Biochemist: A phenylalanine on a loop, beside a stretch of strands, marks this site on a DUF2513 domain-containing protein from Lactobacillales.

The target is: MRLNQDCVRDVMLYIEDKAVFGKFLFLDEFLEASELSNYEKDTIKYVLAKLDETNYLKSSIQWVNGDIYSFSTGMITWNGHKFLDTIRDNKVWSKTKSITKDFASVSISLIENIGSKVIAEMILNQMGNP

The starting minibinder, 84 residues long, is: NVPGAPKLAPNSPEQKAWLAKALVAFTANVRHVVAESSPEKLDENLRPVLARAERLMRASGVPEDVVAEEMAQKRAIAERLKRQ

Structure prediction before any mutation:
């Protein structure tokens, strides 16, 4: 299954909004969230699985025969906030997707790297305009 | 957590299969909350986990005597984990 980049961003924004002060979010909350209702359930599950592989979330996942039995997450980590702040801006996000649109596959790590470069380019352009 | 709580015939093979998956998920959720909660926040954080498990079993049509039995087991697991 190919990673849905918009779903990654929307899931992270949902976690930031809902998982405040050490509250936990669980698999069904993601699958039933109106904020995520435009994504298929398997798309959301795949994104959660890929995010669990990062150090962006204090998360736990349990697999049985290729199916997710459970997912839970606490707060977004420092690295997760850094990632989210990189891709939060709509201009940065649009440019990041434009750069990656023809890639056969795009990982979360690649999204972060490209987003960081997009930001750096924007800063340099502003600094280089005397 | 198992997505949604499908309404199933009580004690049907489909309900038993759903419940088996749901119980694994509920136990995993309890373990994660206990592992990641400070002692002063633990009961506060466990309350919605246990309430949700109970609500989902009822919504799926699990008989009340089975719900009561499974909830007693999840509370016992939570209490045992607190003492570790």
């Amino acid at each position: 299954m190919r990673l849905n980049q918009d779903c990654v961003r929307d899931v992270m924004l949902y976690i930031e909004d809902k998982a405040v002060f050490g509250k936990f979010l669980f698999l069904d909350e993601f699958l039933e969230a109106s904020e995520l209702s435009n994504y298929e359930k398997d798309t959301i599950k795949y994104v959660l699985a890929k995010l669990d592989e990062t150090n962006y979330l204090k998360s736990s996942i349990q697999w049985v025969n290729g199916d997710i039995y459970s997912f839970s997450t606490g707060m977004i980590t420092w690295n997760g906030h850094k990632f989210l702040d990189t891709i939060r801006d709509n201009k940065v996000w649009s440019k990041t997707k434009s750069i990656t649109k023809d890639f056969a596959s795009v990982s979360i790590s690649l999204i972060e790297n490209i987003g960081s470069k997009v930001i750096a380019e924007m800063i340099l352009n502003q600094m280089g305009n005397p | 957590n198992v997505p949604g709580a499908p309404k199933l015939a009580p004690n049907s093979p489909e309900q038993k299969a759903w419940l088996a998956k749901a119980l694994v998920a509920f136990t995993a959720n309890v373990r994660h909350v206990v592992a990641e909660s400070s002692p002063e926040k633990l009961d506060e954080n466990l309350r919605p986990v246990l309430a949700r498990a109970e609500r989902l079993m009822r919504a799926s049509g699990v008989p009340e005597d089975v719900v009561a039995e499974e909830m007693a087991q999840k509370r016992a697991i939570a209490e045992r984990l607190k003492r570790q």

How do they meet?

Structural biologist: Structures and outcomes here are all computed predictions, with nothing measured at the bench. The binder's first two helices cover that residue, target Phe24, and nearby Phe26, while its N-terminal loop reaches target Asp28 and Leu31. Each design builds on the best so far, the incumbent.

Biochemist: What happens with alanine 25 to methionine, in the first helix?

Structural biologist: It ranks lower. Binder Ala25 rests against target Ser70, and methionine leaves the binder without a reliable placement. There may be too little room for a long side chain.

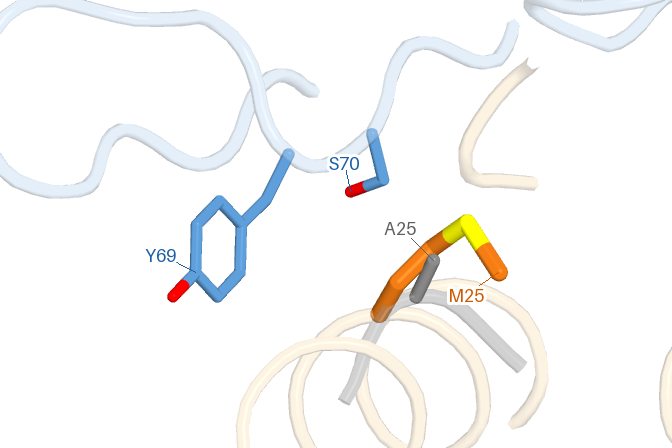
Alanine 25 to methionine, overlaid on the earlier pose, with the old side chain gray, the new one orange, and target Tyr69 and Ser70 blue. Only one of the repeated predictions is pictured each time, with dashes for its possible hydrogen bonds; the text follows the consensus of the predictions, so the two can differ.

Biochemist: And asparagine 1 to aspartate, at the tip of the chain?

Structural biologist: The ranking hardly moves, so asparagine stays. It touches target Phe26 and hydrogen-bonds to Asp28 and the Tyr69 backbone, whereas aspartate finds no lasting partner. Those terminal contacts seem dispensable.

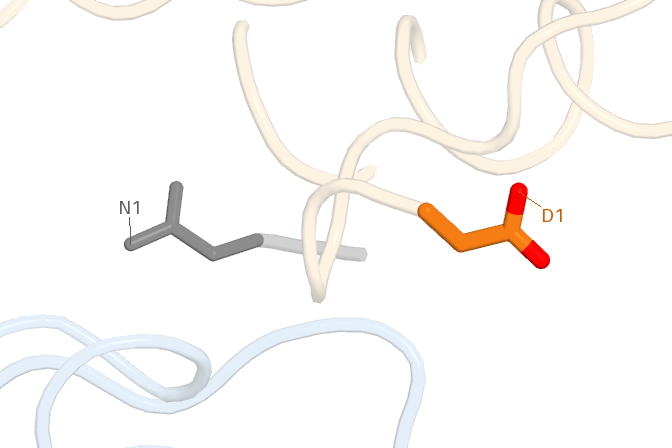
Asparagine 1 to aspartate, with the old binder overlaid on the new pose.

Biochemist: What about proline 3 to glutamate, in the same loop?

Structural biologist: The modelled interface improves greatly, making this the incumbent. Glutamate keeps proline's contact with target Leu31 and adds salt bridges to Lys41 and Lys45, so complementary charge is the likely reason. Binder Lys21 also gains a salt bridge to target Asp67.

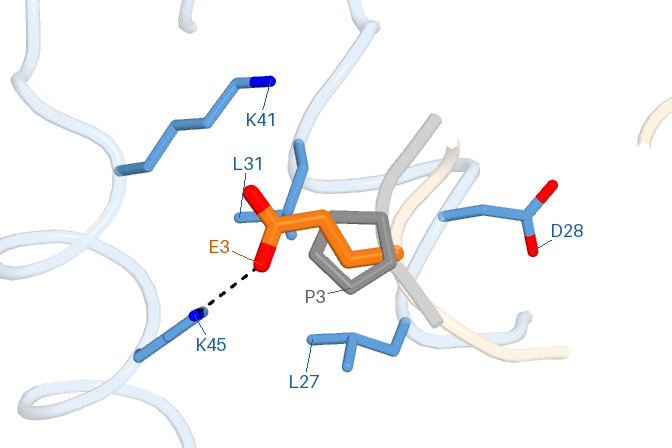
Proline 3 to glutamate, with target Leu27, Asp28, Leu31, Lys41 and Lys45.

Biochemist: How does glutamate 3 to arginine fare?

Structural biologist: It is expected to be a much weaker binder. Arginine reaches target Glu32 and the Leu31 backbone, but gives up the salt bridges and brings positive charge near Lys41. Attraction probably turns to repulsion, and glutamate stays.

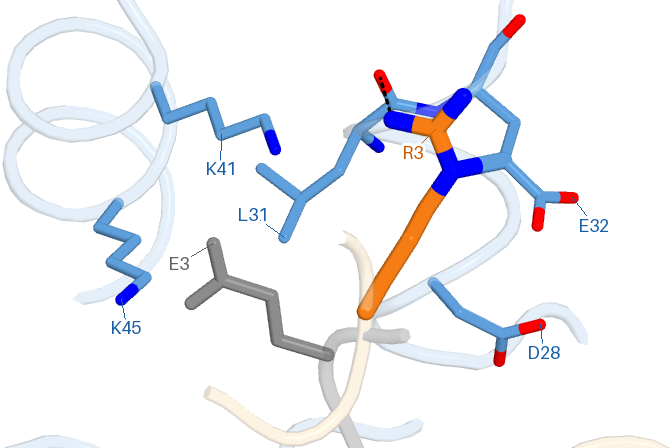
Glutamate 3 to arginine, with target Asp28, Leu31, Glu32, Lys41 and Lys45.

Biochemist: And arginine 52 to leucine, in the second helix?

Structural biologist: That design ranks far lower. Binder Arg52 forms salt bridges with target Asp28 and Glu29, which an uncharged leucine cannot do. The variant has no dependable pose, so I can only infer the cause from the old contacts.

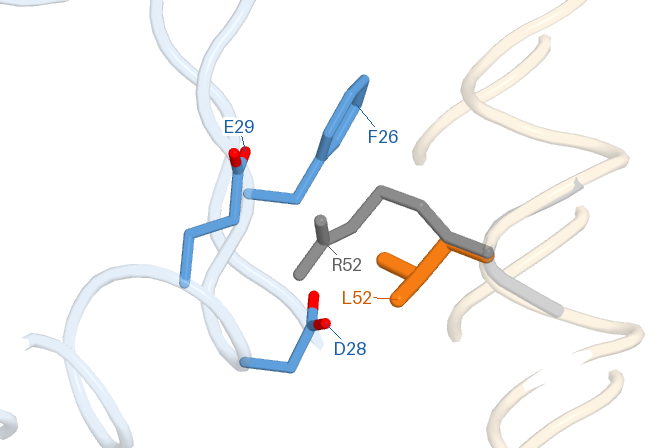
Arginine 52 to leucine, overlaid on the earlier pose, with target Phe26, Asp28 and Glu29.

Biochemist: What does asparagine 45 to lysine do, on that helix?

Structural biologist: The modelled interface deteriorates sharply. Asparagine lies against target Phe24, and with lysine the docking becomes uncertain. A longer, charged side chain may fit poorly beside that ring.

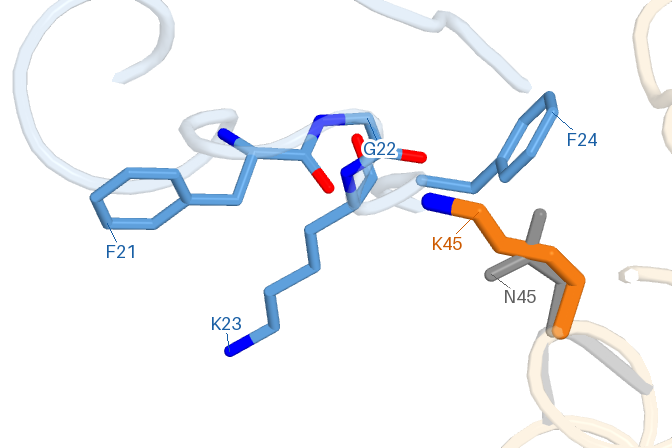
Asparagine 45 to lysine, overlaid on the earlier pose, with target Phe21, Gly22, Lys23 and Phe24.

Biochemist: And glutamate 36 to tryptophan, at the end of the first helix?

Structural biologist: It ranks higher and becomes the incumbent. Glutamate touches target Phe24, while tryptophan lies against both Phe24 and Lys58, plausibly giving the ring a better nonpolar neighbour. The binder also shifts: its Trp18 meets target Val64, and its salt bridges to target Lys41 and Asp67 go, so the effect may not be purely local.

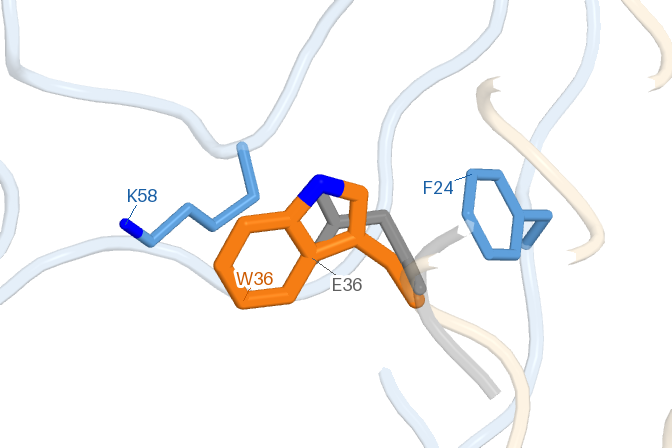
Glutamate 36 to tryptophan, with target Phe24 and Lys58.

Biochemist: Suppose a design combines phenylalanine 26 to valine, serine 37 to tyrosine, lysine 41 to tryptophan and lysine 74 to phenylalanine?

Structural biologist: It ranks far lower. In the incumbent, binder Phe26 meets target Tyr69, and binder Lys41 meets target Gly22 and Lys23. The binder's Ser37, in a loop, and Lys74, in the third helix, only graze the target. The variant cannot be placed reliably, and no single edit can take the blame.

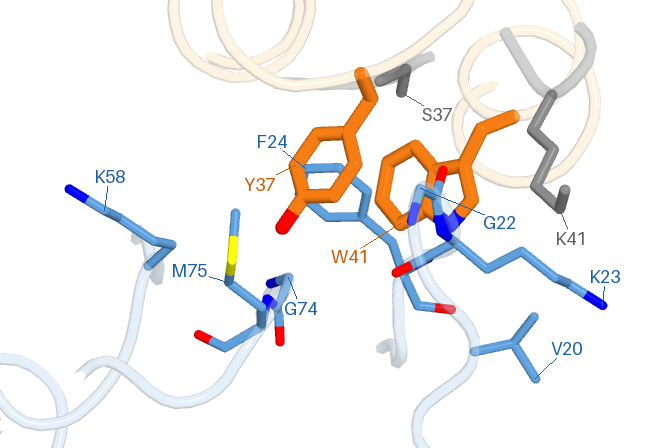
Lysine 41 to tryptophan and serine 37 to tyrosine, overlaid on the earlier pose, with target residues including Gly22, Lys23, Phe24 and Lys58.

Biochemist: What about glutamate 3 to lysine?

Structural biologist: A weaker binder is expected, so glutamate remains. Lysine gains a salt bridge to target Asp42, but sits against Lys45, the positive residue that glutamate pairs with. As with arginine, this patch appears to disfavor positive charge.

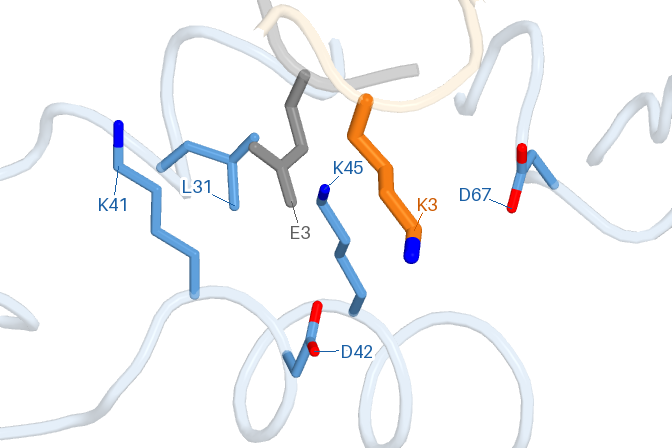
Glutamate 3 to lysine, with target Leu31, Lys41, Asp42, Lys45 and Asp67.

Biochemist: And leucine 56 to valine, in the second helix?

Structural biologist: It ranks about level, and the incumbent stands. Leucine rests on target Tyr69, which the shorter valine only brushes, while binder His32 gains a hydrogen bond to target Ser72. Close packing at position 56 seems to matter little.

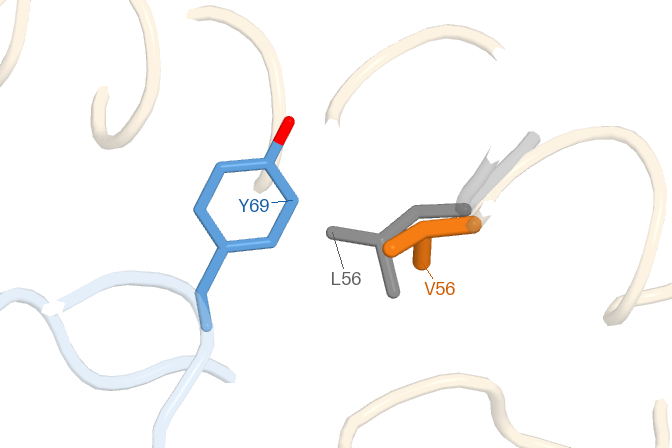
Leucine 56 to valine, with target Tyr69.

Biochemist: How about histidine 32 to leucine, in the first helix?

Structural biologist: The modelled interface deteriorates badly. Histidine touches target Phe24, Ser59 and Ser60 and hydrogen-bonds to the Lys58 backbone. Leucine retains only Phe24 and Ser60. A flat ring may suit this strand surface better than a branched side chain.

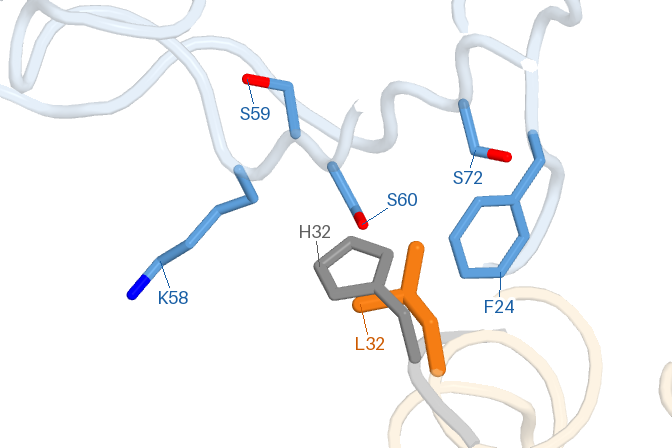
Histidine 32 to leucine, with target Phe24, Lys58, Ser59, Ser60 and Ser72.

Biochemist: What does arginine 52 to leucine do now that the binder carries Trp36?

Structural biologist: Again it ranks far lower. Here arginine pairs with target Asp28 and hydrogen-bonds to the Tyr69 backbone, whereas leucine merely touches Ser70. Binder Asn29 also loses its hydrogen bond to target Ser72. Both designs suggest that arginine's polar contacts anchor this helix.

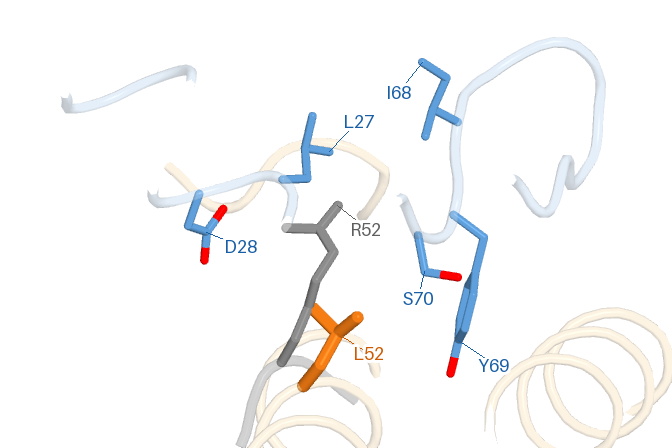
Arginine 52 to leucine, with target Leu27, Asp28, Ile68, Tyr69 and Ser70.

Biochemist: And tryptophan 18 to phenylalanine, asparagine 45 to leucine, arginine 52 to lysine and arginine 55 to tyrosine, together?

Structural biologist: This is expected to be a much weaker binder. The pose shifts, and binder position 18 lets go of target Val64 and Tyr69. Binder Leu45 lacks asparagine's hydrogen bonds to the target backbone at Gly22 and Phe24. Binder Lys52 still pairs with target Asp28 and adds Glu32, but binder Tyr55 loses arginine's bridge to Asp28. Any of these could contribute.

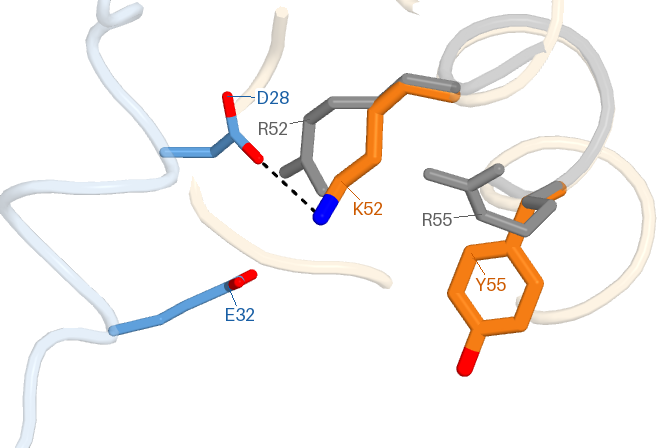
Arginine 52 to lysine and arginine 55 to tyrosine, with the old binder overlaid on the new pose, beside target Asp28 and Glu32.

Biochemist: What of lysine 21 to alanine, proline 48 to alanine, leucine 56 to arginine and alanine 59 to arginine?

Structural biologist: The ranking is essentially unchanged, and none is kept. Binder Ala21 still touches target Val64 but loses the hydrogen bond to Asn65, and binder Ala48 sits on target Phe26 as proline does. Binder Arg56 adds a hydrogen bond to the target's Tyr69 backbone, while position 59 remains without a steady partner. Elsewhere, binder Glu3 loses its bridge to target Lys45. Gains and losses may cancel.

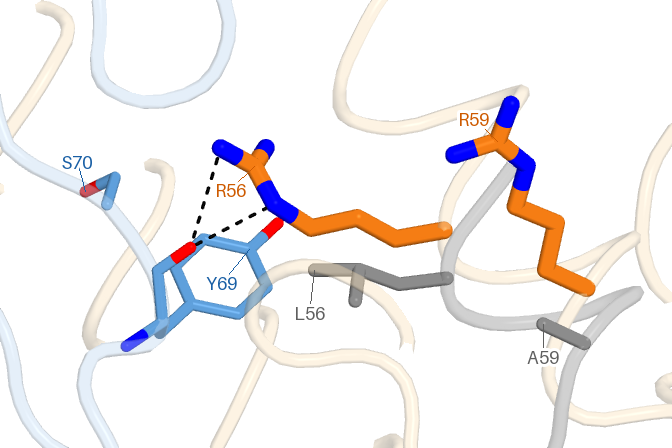
Leucine 56 to arginine and alanine 59 to arginine, with target Tyr69 and Ser70.

Biochemist: And alanine 25 to isoleucine, phenylalanine 26 to leucine, tryptophan 36 to tyrosine and valine 49 to leucine?

Structural biologist: That combination ranks much lower. In the incumbent, binder Ala25 and Phe26 meet target Tyr69, binder Trp36 covers target Phe24 and Lys58, and binder Val49 meets target Phe26. No trustworthy pose emerges for the variant. Crowding at position 25 would fit the methionine result, but this design does not isolate it.

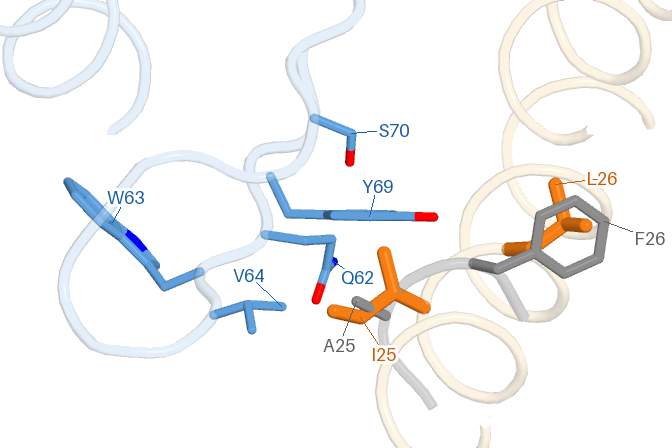
Alanine 25 to isoleucine and phenylalanine 26 to leucine, with target Gln62, Trp63, Val64, Tyr69 and Ser70.

Biochemist: What about glycine 4 to lysine, asparagine 29 to glutamine, histidine 32 to phenylalanine and lysine 41 to tyrosine?

Structural biologist: The modelled interface improves, and this design becomes the incumbent. Binder Gln29 keeps the hydrogen bond to target Ser72 and adds one to Ser70. Binder Phe32 gives up histidine's hydrogen bond but spreads across target Phe24, Lys58, Ser59, Ser60 and Ser72. Binder Tyr41 keeps lysine's contacts with target Gly22 and Lys23 and reaches Val20, while binder Lys4, like glycine, only skims the target. Broader packing and added hydrogen bonding may both help, but the credit belongs to the group.

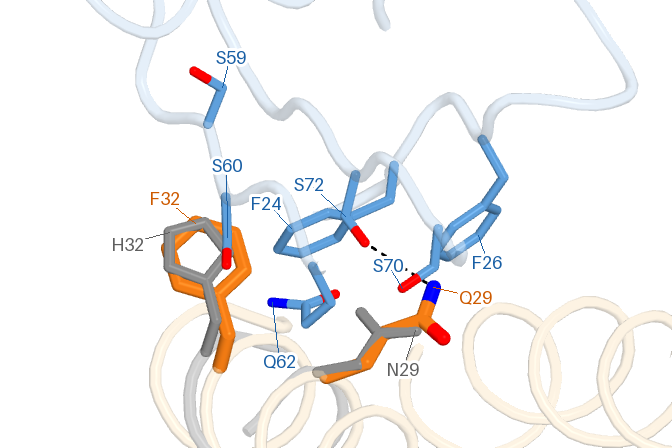
Histidine 32 to phenylalanine and asparagine 29 to glutamine, with target Phe24, Phe26, Ser59, Ser60, Gln62, Ser70 and Ser72.

Biochemist: And tryptophan 36 to isoleucine?

Structural biologist: It ranks about the same, so tryptophan stays. Isoleucine holds on to target Phe24 but not Lys58, and binder Tyr41 loses target Val20. Nonpolar contact with Phe24 therefore seems more important here than a large ring.

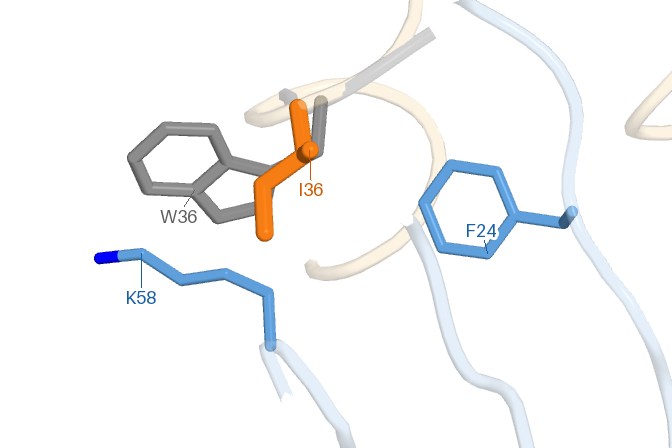
Tryptophan 36 to isoleucine, with target Phe24 and Lys58.

Biochemist: Which design is best overall?

Structural biologist: The incumbent carrying Glu3, Lys4, Gln29, Phe32, Trp36 and Tyr41. It ranks far higher than the start, and its interface is predicted with confidence.

Its sequence is: NVEKAPKLAPNSPEQKAWLAKALVAFTAQVRFVVAWSSPEYLDENLRPVLARAERLMRASGVPEDVVAEEMAQKRAIAERLKRQ

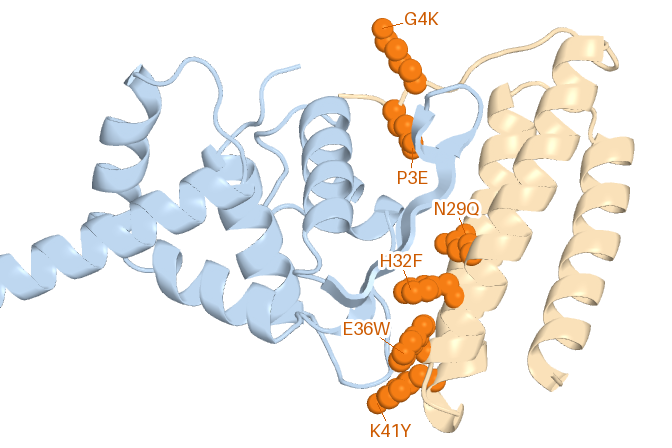
The whole final complex, with the target pale blue, the binder pale orange and side chains that differ from the start as orange spheres.

Biochemist: So what does this target want from a binder?

Structural biologist: The predictions favor nonpolar cover for target Phe24, with tryptophan or isoleucine at binder position 36 and a ring at 32. They also favor matched charges: binder Glu3 near target Lys41 and Lys45, and binder Arg52 against target Asp28. Binder Asn45 suits the backbone of the target's Phe24 loop, and a small residue at binder position 25 appears to fit against the strands. Binder Gln29, Phe32 and Tyr41 have support only as part of a group, while positions 1 and 56 look tolerant.

The predictions disfavor positive charge at binder position 3, leucine at 32 or 52, lysine at 45 and, probably, bulk at 25.